Variants of an antibody Fv against a SnoaL-like protein

The target was a SnoaL-like domain-containing protein from Bacillales. Its site combined a largely hydrophobic surface, built from strands and neighbouring helices, with loops that included the histidine-rich C-terminal tail.

Target sequence: MSRSNQATPVLNPQDMNAAFAAAFNSGQIANLLALYEPDAVLMDHAGNEMRGTEAIRKALEQLLQIKGTMISTNVYCVLQGDLALLRAHFVIDTTAPDGSTTQLVGHTSEIVRKQLDGSWLYVIDHPFGADLLHHAG

Starting design: VH: QVQLVQSGAEVKKPGASVKVSCKAFGYTSSGDLIHWVRQAPGQGLEWVGWITIYEGDPRYAQKFQGRVTMTRDTSISTAYMELSRLRSDDTAVYYCARNFFYFGSGFDSWGQGTMVTVSS VL: DIQMTQSPSSVSASVGDRVTIACQASQYISDNLNWYQQRPGKAPQLLIYKADNLQSGVPSRFSGSGSGTDFTLTINSLQPEDFATYYCQQEIFFIGTFGGGTKLEIK

The two are predicted to dock like this:
Amino acid sequence: MSRSNQATPVLNPQDMNAAFAAAFNSGQIANLLALYEPDAVLMDHAGNEMRGTEAIRKALEQLLQIKGTMISTNVYCVLQGDLALLRAHFVIDTTAPDGSTTQLVGHTSEIVRKQLDGSWLYVIDHPFGADLLHHAG
Amino acid sequence: QVQLVQSGAEVKKPGASVKVSCKAFGYTSSGDLIHWVRQAPGQGLEWVGWITIYEGDPRYAQKFQGRVTMTRDTSISTAYMELSRLRSDDTAVYYCARNFFYFGSGFDSWGQGTMVTVSS
Amino acid sequence: DIQMTQSPSSVSASVGDRVTIACQASQYISDNLNWYQQRPGKAPQLLIYKADNLQSGVPSRFSGSGSGTDFTLTINSLQPEDFATYYCQQEIFFIGTFGGGTKLEIK
């Protein structure tokens, strides 16, 4: 019988978005939430802020409705003291019940903070933060 | 925030094809999905499918598989729906609408609709 | 496939009345249920997303409730502009399915 997974602490900030992908692929909301500070902000594409654990839980439960596998590749990590600026590219490979496949993609920006125990957590997470360079019209 | 503007009404004969366009004004992202929803006269709403703007990957309702093709042109922020082998029961208003795949948002922007009439 | 059943298919009411509209999913959908208003000759407009969240700009006389399979849209103190058709929709990310609609008419 498999045990309930608990997210492994992330000790290097450049690994945060890969850890997010692993947590998504686990299907367990607790693993995703473990990557966030209690006061963190998750941004949606429309510019709304989801602030704090319960708002982020609700948003990420919706994300977990997507049946697929996420791969997230960190593009850069800019470390300054106990903060790091991250940018990543994620892909979710999805399959519908009819067997057809679709890729869902995002270009992220994030701020992560080093904790007293040496682990890192999200403070600001914008899953489409780098997408704003692609304009309609 | 996003405004969707559709192409004008079409009159087609059975067996023909129709291609409806939906141009987005405002900022879009890779998280946007453009849905197509139709409504026959006096009837309810029927989902046809969606397409991602940047990847151009479509997903179709099973009923339309094999007859519908969804494409886009990112240079002009426009999505297209083409329906082939038209029948009289394809007569409907065709809407485009937008949501986000990452969060539950509902279809928060709709085009004005395009009437497609299929008649002998 | 998830089927969405709305009831009633139509209702007659007067300005000032309270109206409820029911929507039932054939399978558990948690709170992934949206409500739309469609006025004659117009595109649908989002009223409520995720069962009970009012879309920006929607009057507070509209409210949604429910989870799982049974959902309700309530309109308190009907106004003349509320006479329209209402649709529920399940929003499971890869399949969008609408209910059959409820036409709200002037008594």

Residues are numbered sequentially along each chain, without a standard antibody scheme. All structures, contacts and effects on binding described here were computed, and none was measured.

In the starting model, heavy-chain CDR-H3 laid an aromatic stretch, F100 to F103, across the site. CDR-H2 ran along the strand carrying target T102 to V105, CDR-H1 faced the tail, and the light chain met target K58, Q62, I66 and L104.

1. The variant with heavy-chain Y54L was expected to bind less avidly than the starting design. In CDR-H2, the tyrosine had rested against target H134, whereas the leucine variant could not be placed reliably. Leucine keeps the hydrophobicity but gives up the flat ring and hydroxyl, which may suit a histidine neighbour better. The start remained the running best.

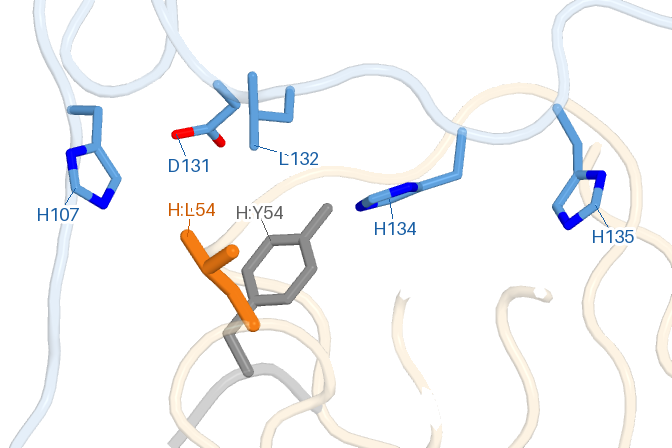
Heavy-chain Y54L is shown with the old side chain in gray, the new one in orange, and target residues including H107, D131 and H134 in blue. Only one of the repeated predictions is pictured each time, with dashes for its possible hydrogen bonds; a bond that most other predictions lack is treated as absent in the text.

2. Heavy-chain G26P and F101I together were predicted to make binding far worse. G26 in CDR-H1 had only grazed target A136, but F101 in CDR-H3 had sat among target I66, F90, L104 and F128. The variant had no dependable binding geometry. A shorter, branched isoleucine probably fills that hydrophobic patch poorly, and proline could distort a loop that relies on glycine's flexibility. Their effects could not be separated, and neither was kept.

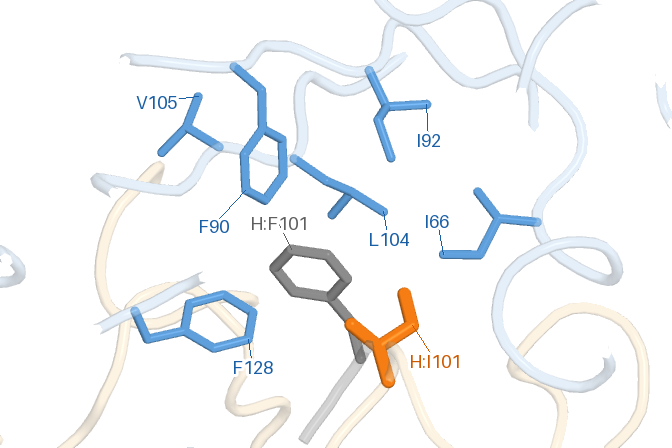
Heavy-chain F101I is shown among target I66, F90, L104 and F128.

3. According to the structural model, heavy-chain T28I greatly increased binding. This CDR-H1 position went from brushing target H134 to brushing target L133. Replacing a small polar side chain with a larger aliphatic one makes chemical sense beside a leucine, but so slight a contact does not explain the size of the gain. The variant became the running best.

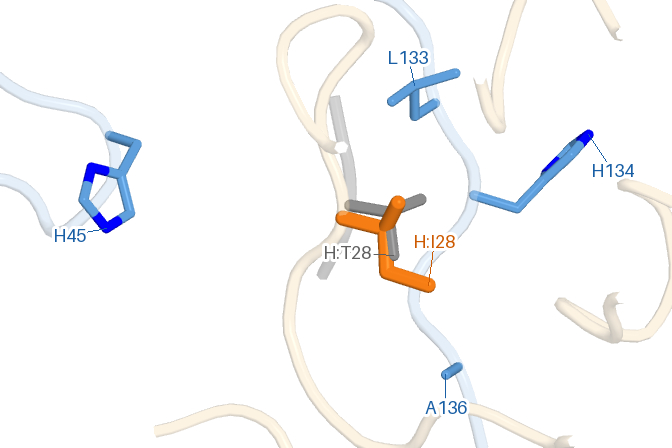
Heavy-chain T28I is shown near target H45, L133, H134 and A136.

4. With heavy-chain Y27F and G104A, the binder was expected to bind more avidly than the running best. In CDR-H1, Y27 had made glancing contacts with target F128, D131 and H135, and F27 made similarly light ones with target H45, L133, H134 and H135. In CDR-H3, the new methyl group let A104 pack against target Q62, which glycine had scarcely reached. Heavy-chain S29 also settled against target D131, while heavy-chain F25 lost its packing on target G137. Closer packing plausibly helped, though neither change was tested alone. Both were carried forward.

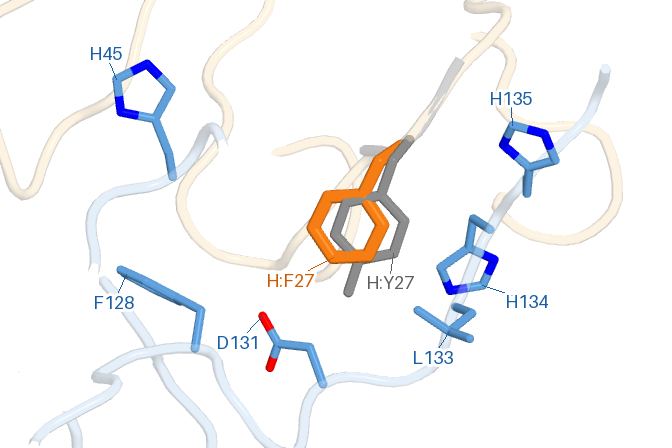
Heavy-chain Y27F is shown with target H45, F128, D131 and L133 to H135.

5. Heavy-chain F101L with light-chain N53S was predicted to make the design bind far worse. The phenylalanine had contacted target F90, L104 and F128, and the asparagine in CDR-L2 had hydrogen-bonded to target K58. The model gave no trustworthy arrangement for the variant. Leucine, like isoleucine, may be a poor substitute for a ring among aromatic neighbours, and serine may be too short to reach the lysine. Both changes were dropped.

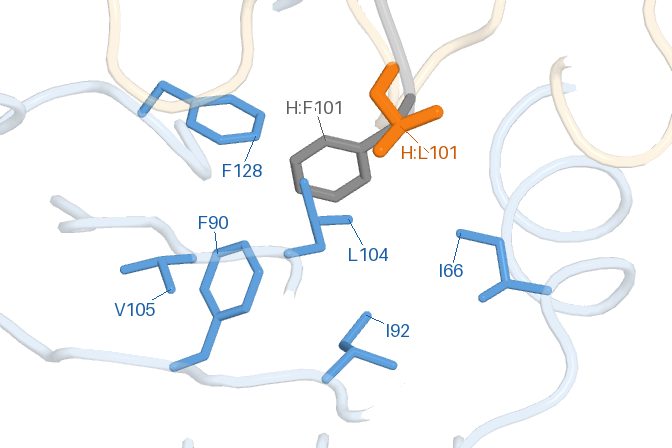
Heavy-chain F101L is shown beside target F90, I92, L104 and F128.

6. In the model, heavy-chain E55T and S105I increased binding. Position 55 in CDR-H2 lay against target V105 both before and after, but now offered that nonpolar side chain an uncharged neighbour. In CDR-H3, S105 had made no persistent contact, whereas isoleucine reached target H45. Heavy-chain I28 also gained packing on target L133, as did heavy-chain Y54 on target V105. The benefit may therefore have come from a closer fit across the heavy-chain loops. Both changes entered the running best.

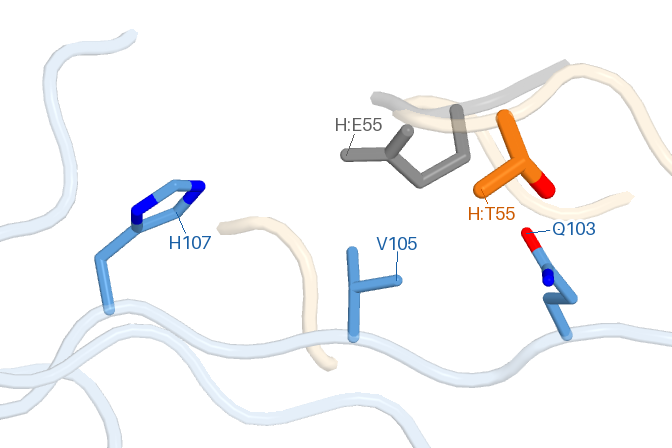
Heavy-chain E55T is shown next to target Q103, V105 and H107.

7. The variant carrying heavy-chain R59L and F103A was expected to bind far less avidly than the running best. R59 in CDR-H2 had hydrogen-bonded to target T94 and T102 and leaned on A96, while F103 in CDR-H3 had covered target L42, D44, M50 and A59. The variant's placement was uncertain. A leucine side chain cannot donate those bonds and alanine cannot cover that surface, so either loss could have been costly. Neither change was retained.

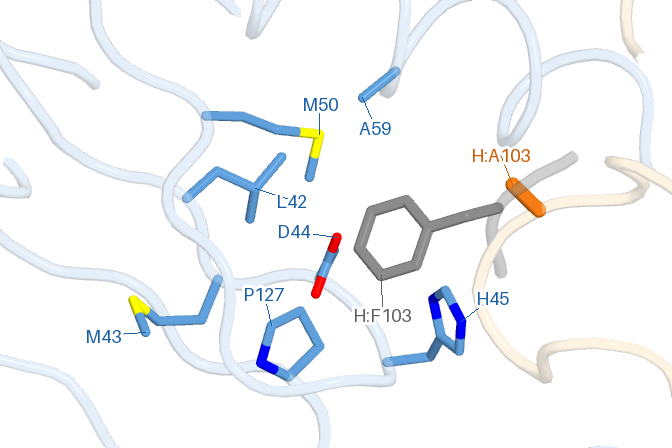
Heavy-chain F103A, overlaid on the earlier design's pose, is shown with target L42, D44, M50 and A59.

8. Heavy-chain L33R and light-chain D31S made predicted binding far worse. L33 in CDR-H1 had only skimmed target L104, and D31 in CDR-L1 had no lasting contact with the target. No reliable complex emerged, and those sparse contacts explain little. One possibility is that a long, charged arginine was hard to accommodate at the edge of the hydrophobic patch. The running best stood.

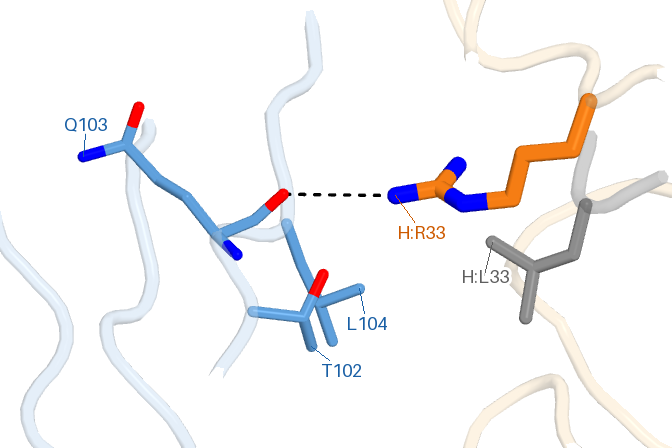
Heavy-chain L33R is shown near target T102, Q103 and L104.

9. According to the model, heavy-chain S29K and G31Y sharply decreased binding. Both lie in CDR-H1. S29 had packed against target F128 and D131, and lysine kept only D131. G31 had lightly touched target V105 and F128, and tyrosine now pressed on target H45 and F128. The backbone of heavy-chain A104 gained a hydrogen bond to target Q62, but heavy-chain I28 lost its packing on target L133. The added bulk may have shifted the loop, at a cost the new contacts did not repay. The pair was discarded.

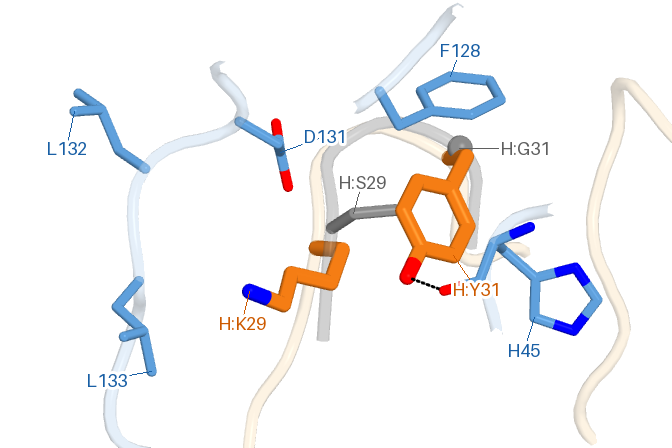
Heavy-chain S29K and G31Y are shown with target H45, F128, D131 and L133.

10. With heavy-chain L33F and Y102N, the binder was expected to hold the target far less avidly than the running best. L33 had been only marginally in touch with target L104, but Y102 in CDR-H3 had nestled among target L63, F90, P127 and F128. The variant could not be positioned with confidence. A small, polar asparagine would probably leave that nonpolar surface poorly covered, although crowding by the new phenylalanine may also have mattered. Neither change went forward.

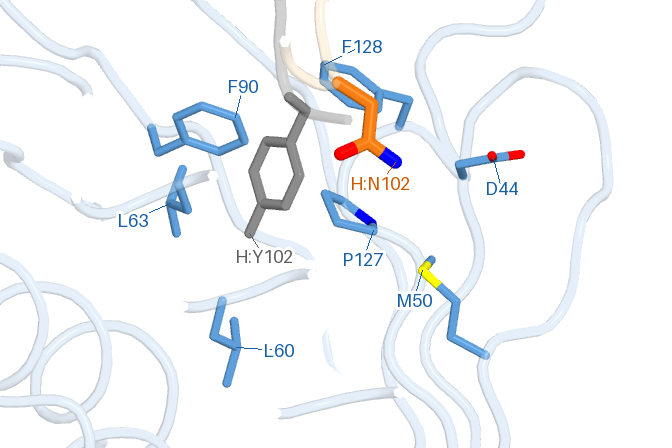
Heavy-chain Y102N is shown among target L63, F90, P127 and F128.

11. Heavy-chain P58Q alone was predicted to make binding far worse. The proline in CDR-H2 had hardly touched target T102, and the variant's binding geometry was unresolved, so direct contacts do not account for the result. Proline restricts the backbone and may have held its neighbours, heavy-chain D57 and R59, in position for their hydrogen bonds. The running best kept its proline.

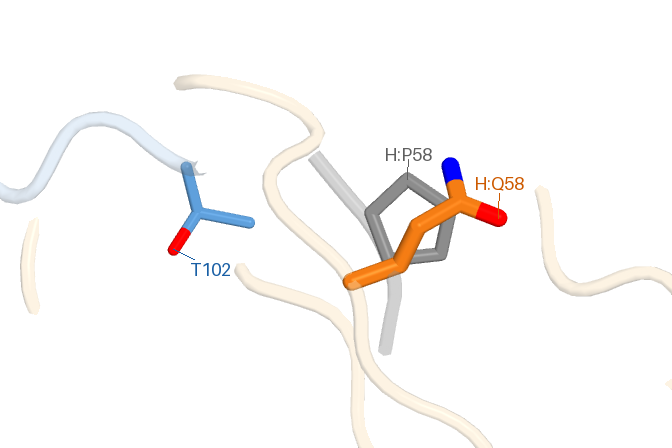
Heavy-chain P58Q, overlaid on the earlier design's pose, is shown beside target T102.

12. In the model, heavy-chain S29D with light-chain F94Y greatly decreased binding. The serine had lain against target F128 and D131, and the phenylalanine in CDR-L3 against target I66 and L104. The new contacts could not be read reliably. Aspartate would bring a negative charge close to target D131, and tyrosine would add a hydroxyl beside aliphatic side chains. Either mismatch could have contributed, and both changes were left behind.

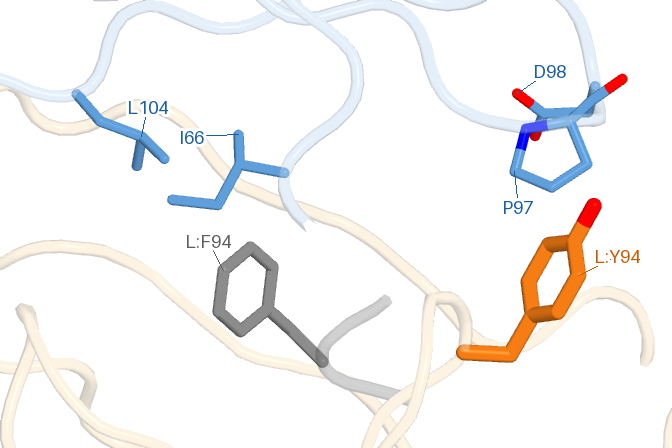
Light-chain F94Y, overlaid on the earlier design's pose, is shown with target I66, P97, D98 and L104.

13. The variant with heavy-chain Y102F and I105S was expected to bind less avidly than the running best. Phenylalanine preserved the tyrosine's packing on target L63, F90, P127 and F128, but the return to serine left only a faint contact with target H45. Heavy-chain I28 and A104 lost their packing on target L133 and Q62 respectively, although heavy-chain F103 gained target M43. The contacts point toward the missing isoleucine, without excluding a role for the tyrosine hydroxyl. The running best was unchanged.

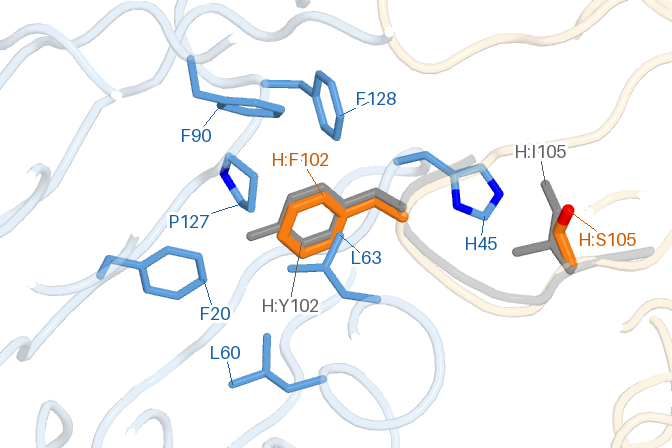
Heavy-chain Y102F and I105S are shown with target H45, L63, F90, P127 and F128.

14. Heavy-chain S29W and S30N made computed binding far worse. Tryptophan gave up the serine's contact with target D131, but spread over target H126, F128 and L133 and hydrogen-bonded to the backbone of target H45. Asparagine kept the hydrogen bonds to target D131 and packed against it, yet lost the serine's packing and backbone hydrogen bond at target V105. Heavy-chain I28 and T55 also lost their packing on target L133 and V105 respectively. Larger residues in CDR-H1 again seemed to gain local contacts at the expense of the surrounding fit, and neither was adopted.

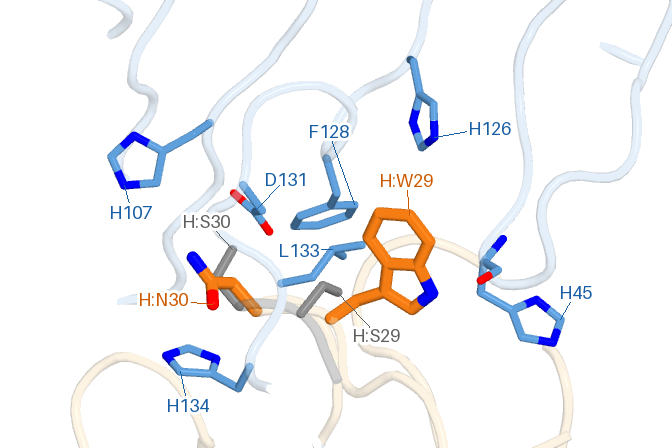
Heavy-chain S29W and S30N are shown with target H45, H126, F128, D131 and L133.

The best design overall was variant 6, which carried heavy-chain Y27F, T28I, E55T, G104A and S105I with the light chain unchanged. It was predicted to bind far better than the start, and its interface was modelled with confidence.

Final design: VH: QVQLVQSGAEVKKPGASVKVSCKAFGFISSGDLIHWVRQAPGQGLEWVGWITIYTGDPRYAQKFQGRVTMTRDTSISTAYMELSRLRSDDTAVYYCARNFFYFAIGFDSWGQGTMVTVSS VL: DIQMTQSPSSVSASVGDRVTIACQASQYISDNLNWYQQRPGKAPQLLIYKADNLQSGVPSRFSGSGSGTDFTLTINSLQPEDFATYYCQQEIFFIGTFGGGTKLEIK

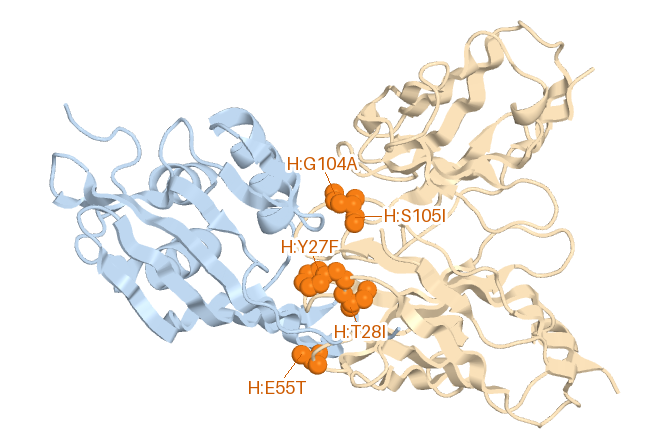
The whole final complex is shown with the target in pale blue, the binder in pale orange, and side chains that differ from the start as orange spheres.

Against this target, the predictions favored an aromatic centre: heavy-chain F101 and Y102 on the patch around target F90 and F128, heavy-chain F103 over target L42 and M50, and light-chain F94 on target I66 and L104. Every variant that altered one of these fared worse, though each also carried another change. At the rim, they favored modest nonpolar additions, most clearly heavy-chain I28 beside target L133, with heavy-chain A104 on target Q62 and heavy-chain I105 on target H45 each arriving as part of a pair.

The favored polar anchors were heavy-chain S30, bonded to target V105 and D131, heavy-chain D57, bonded to the backbone of target Q103, and heavy-chain R59, bonded to target T94 and T102. The predictions also favored keeping heavy-chain Y54 and P58. They argued against bulk or charge at heavy-chain positions 29 to 31 and 33, against trading the central rings for smaller side chains, and against adding contacts that displace existing ones.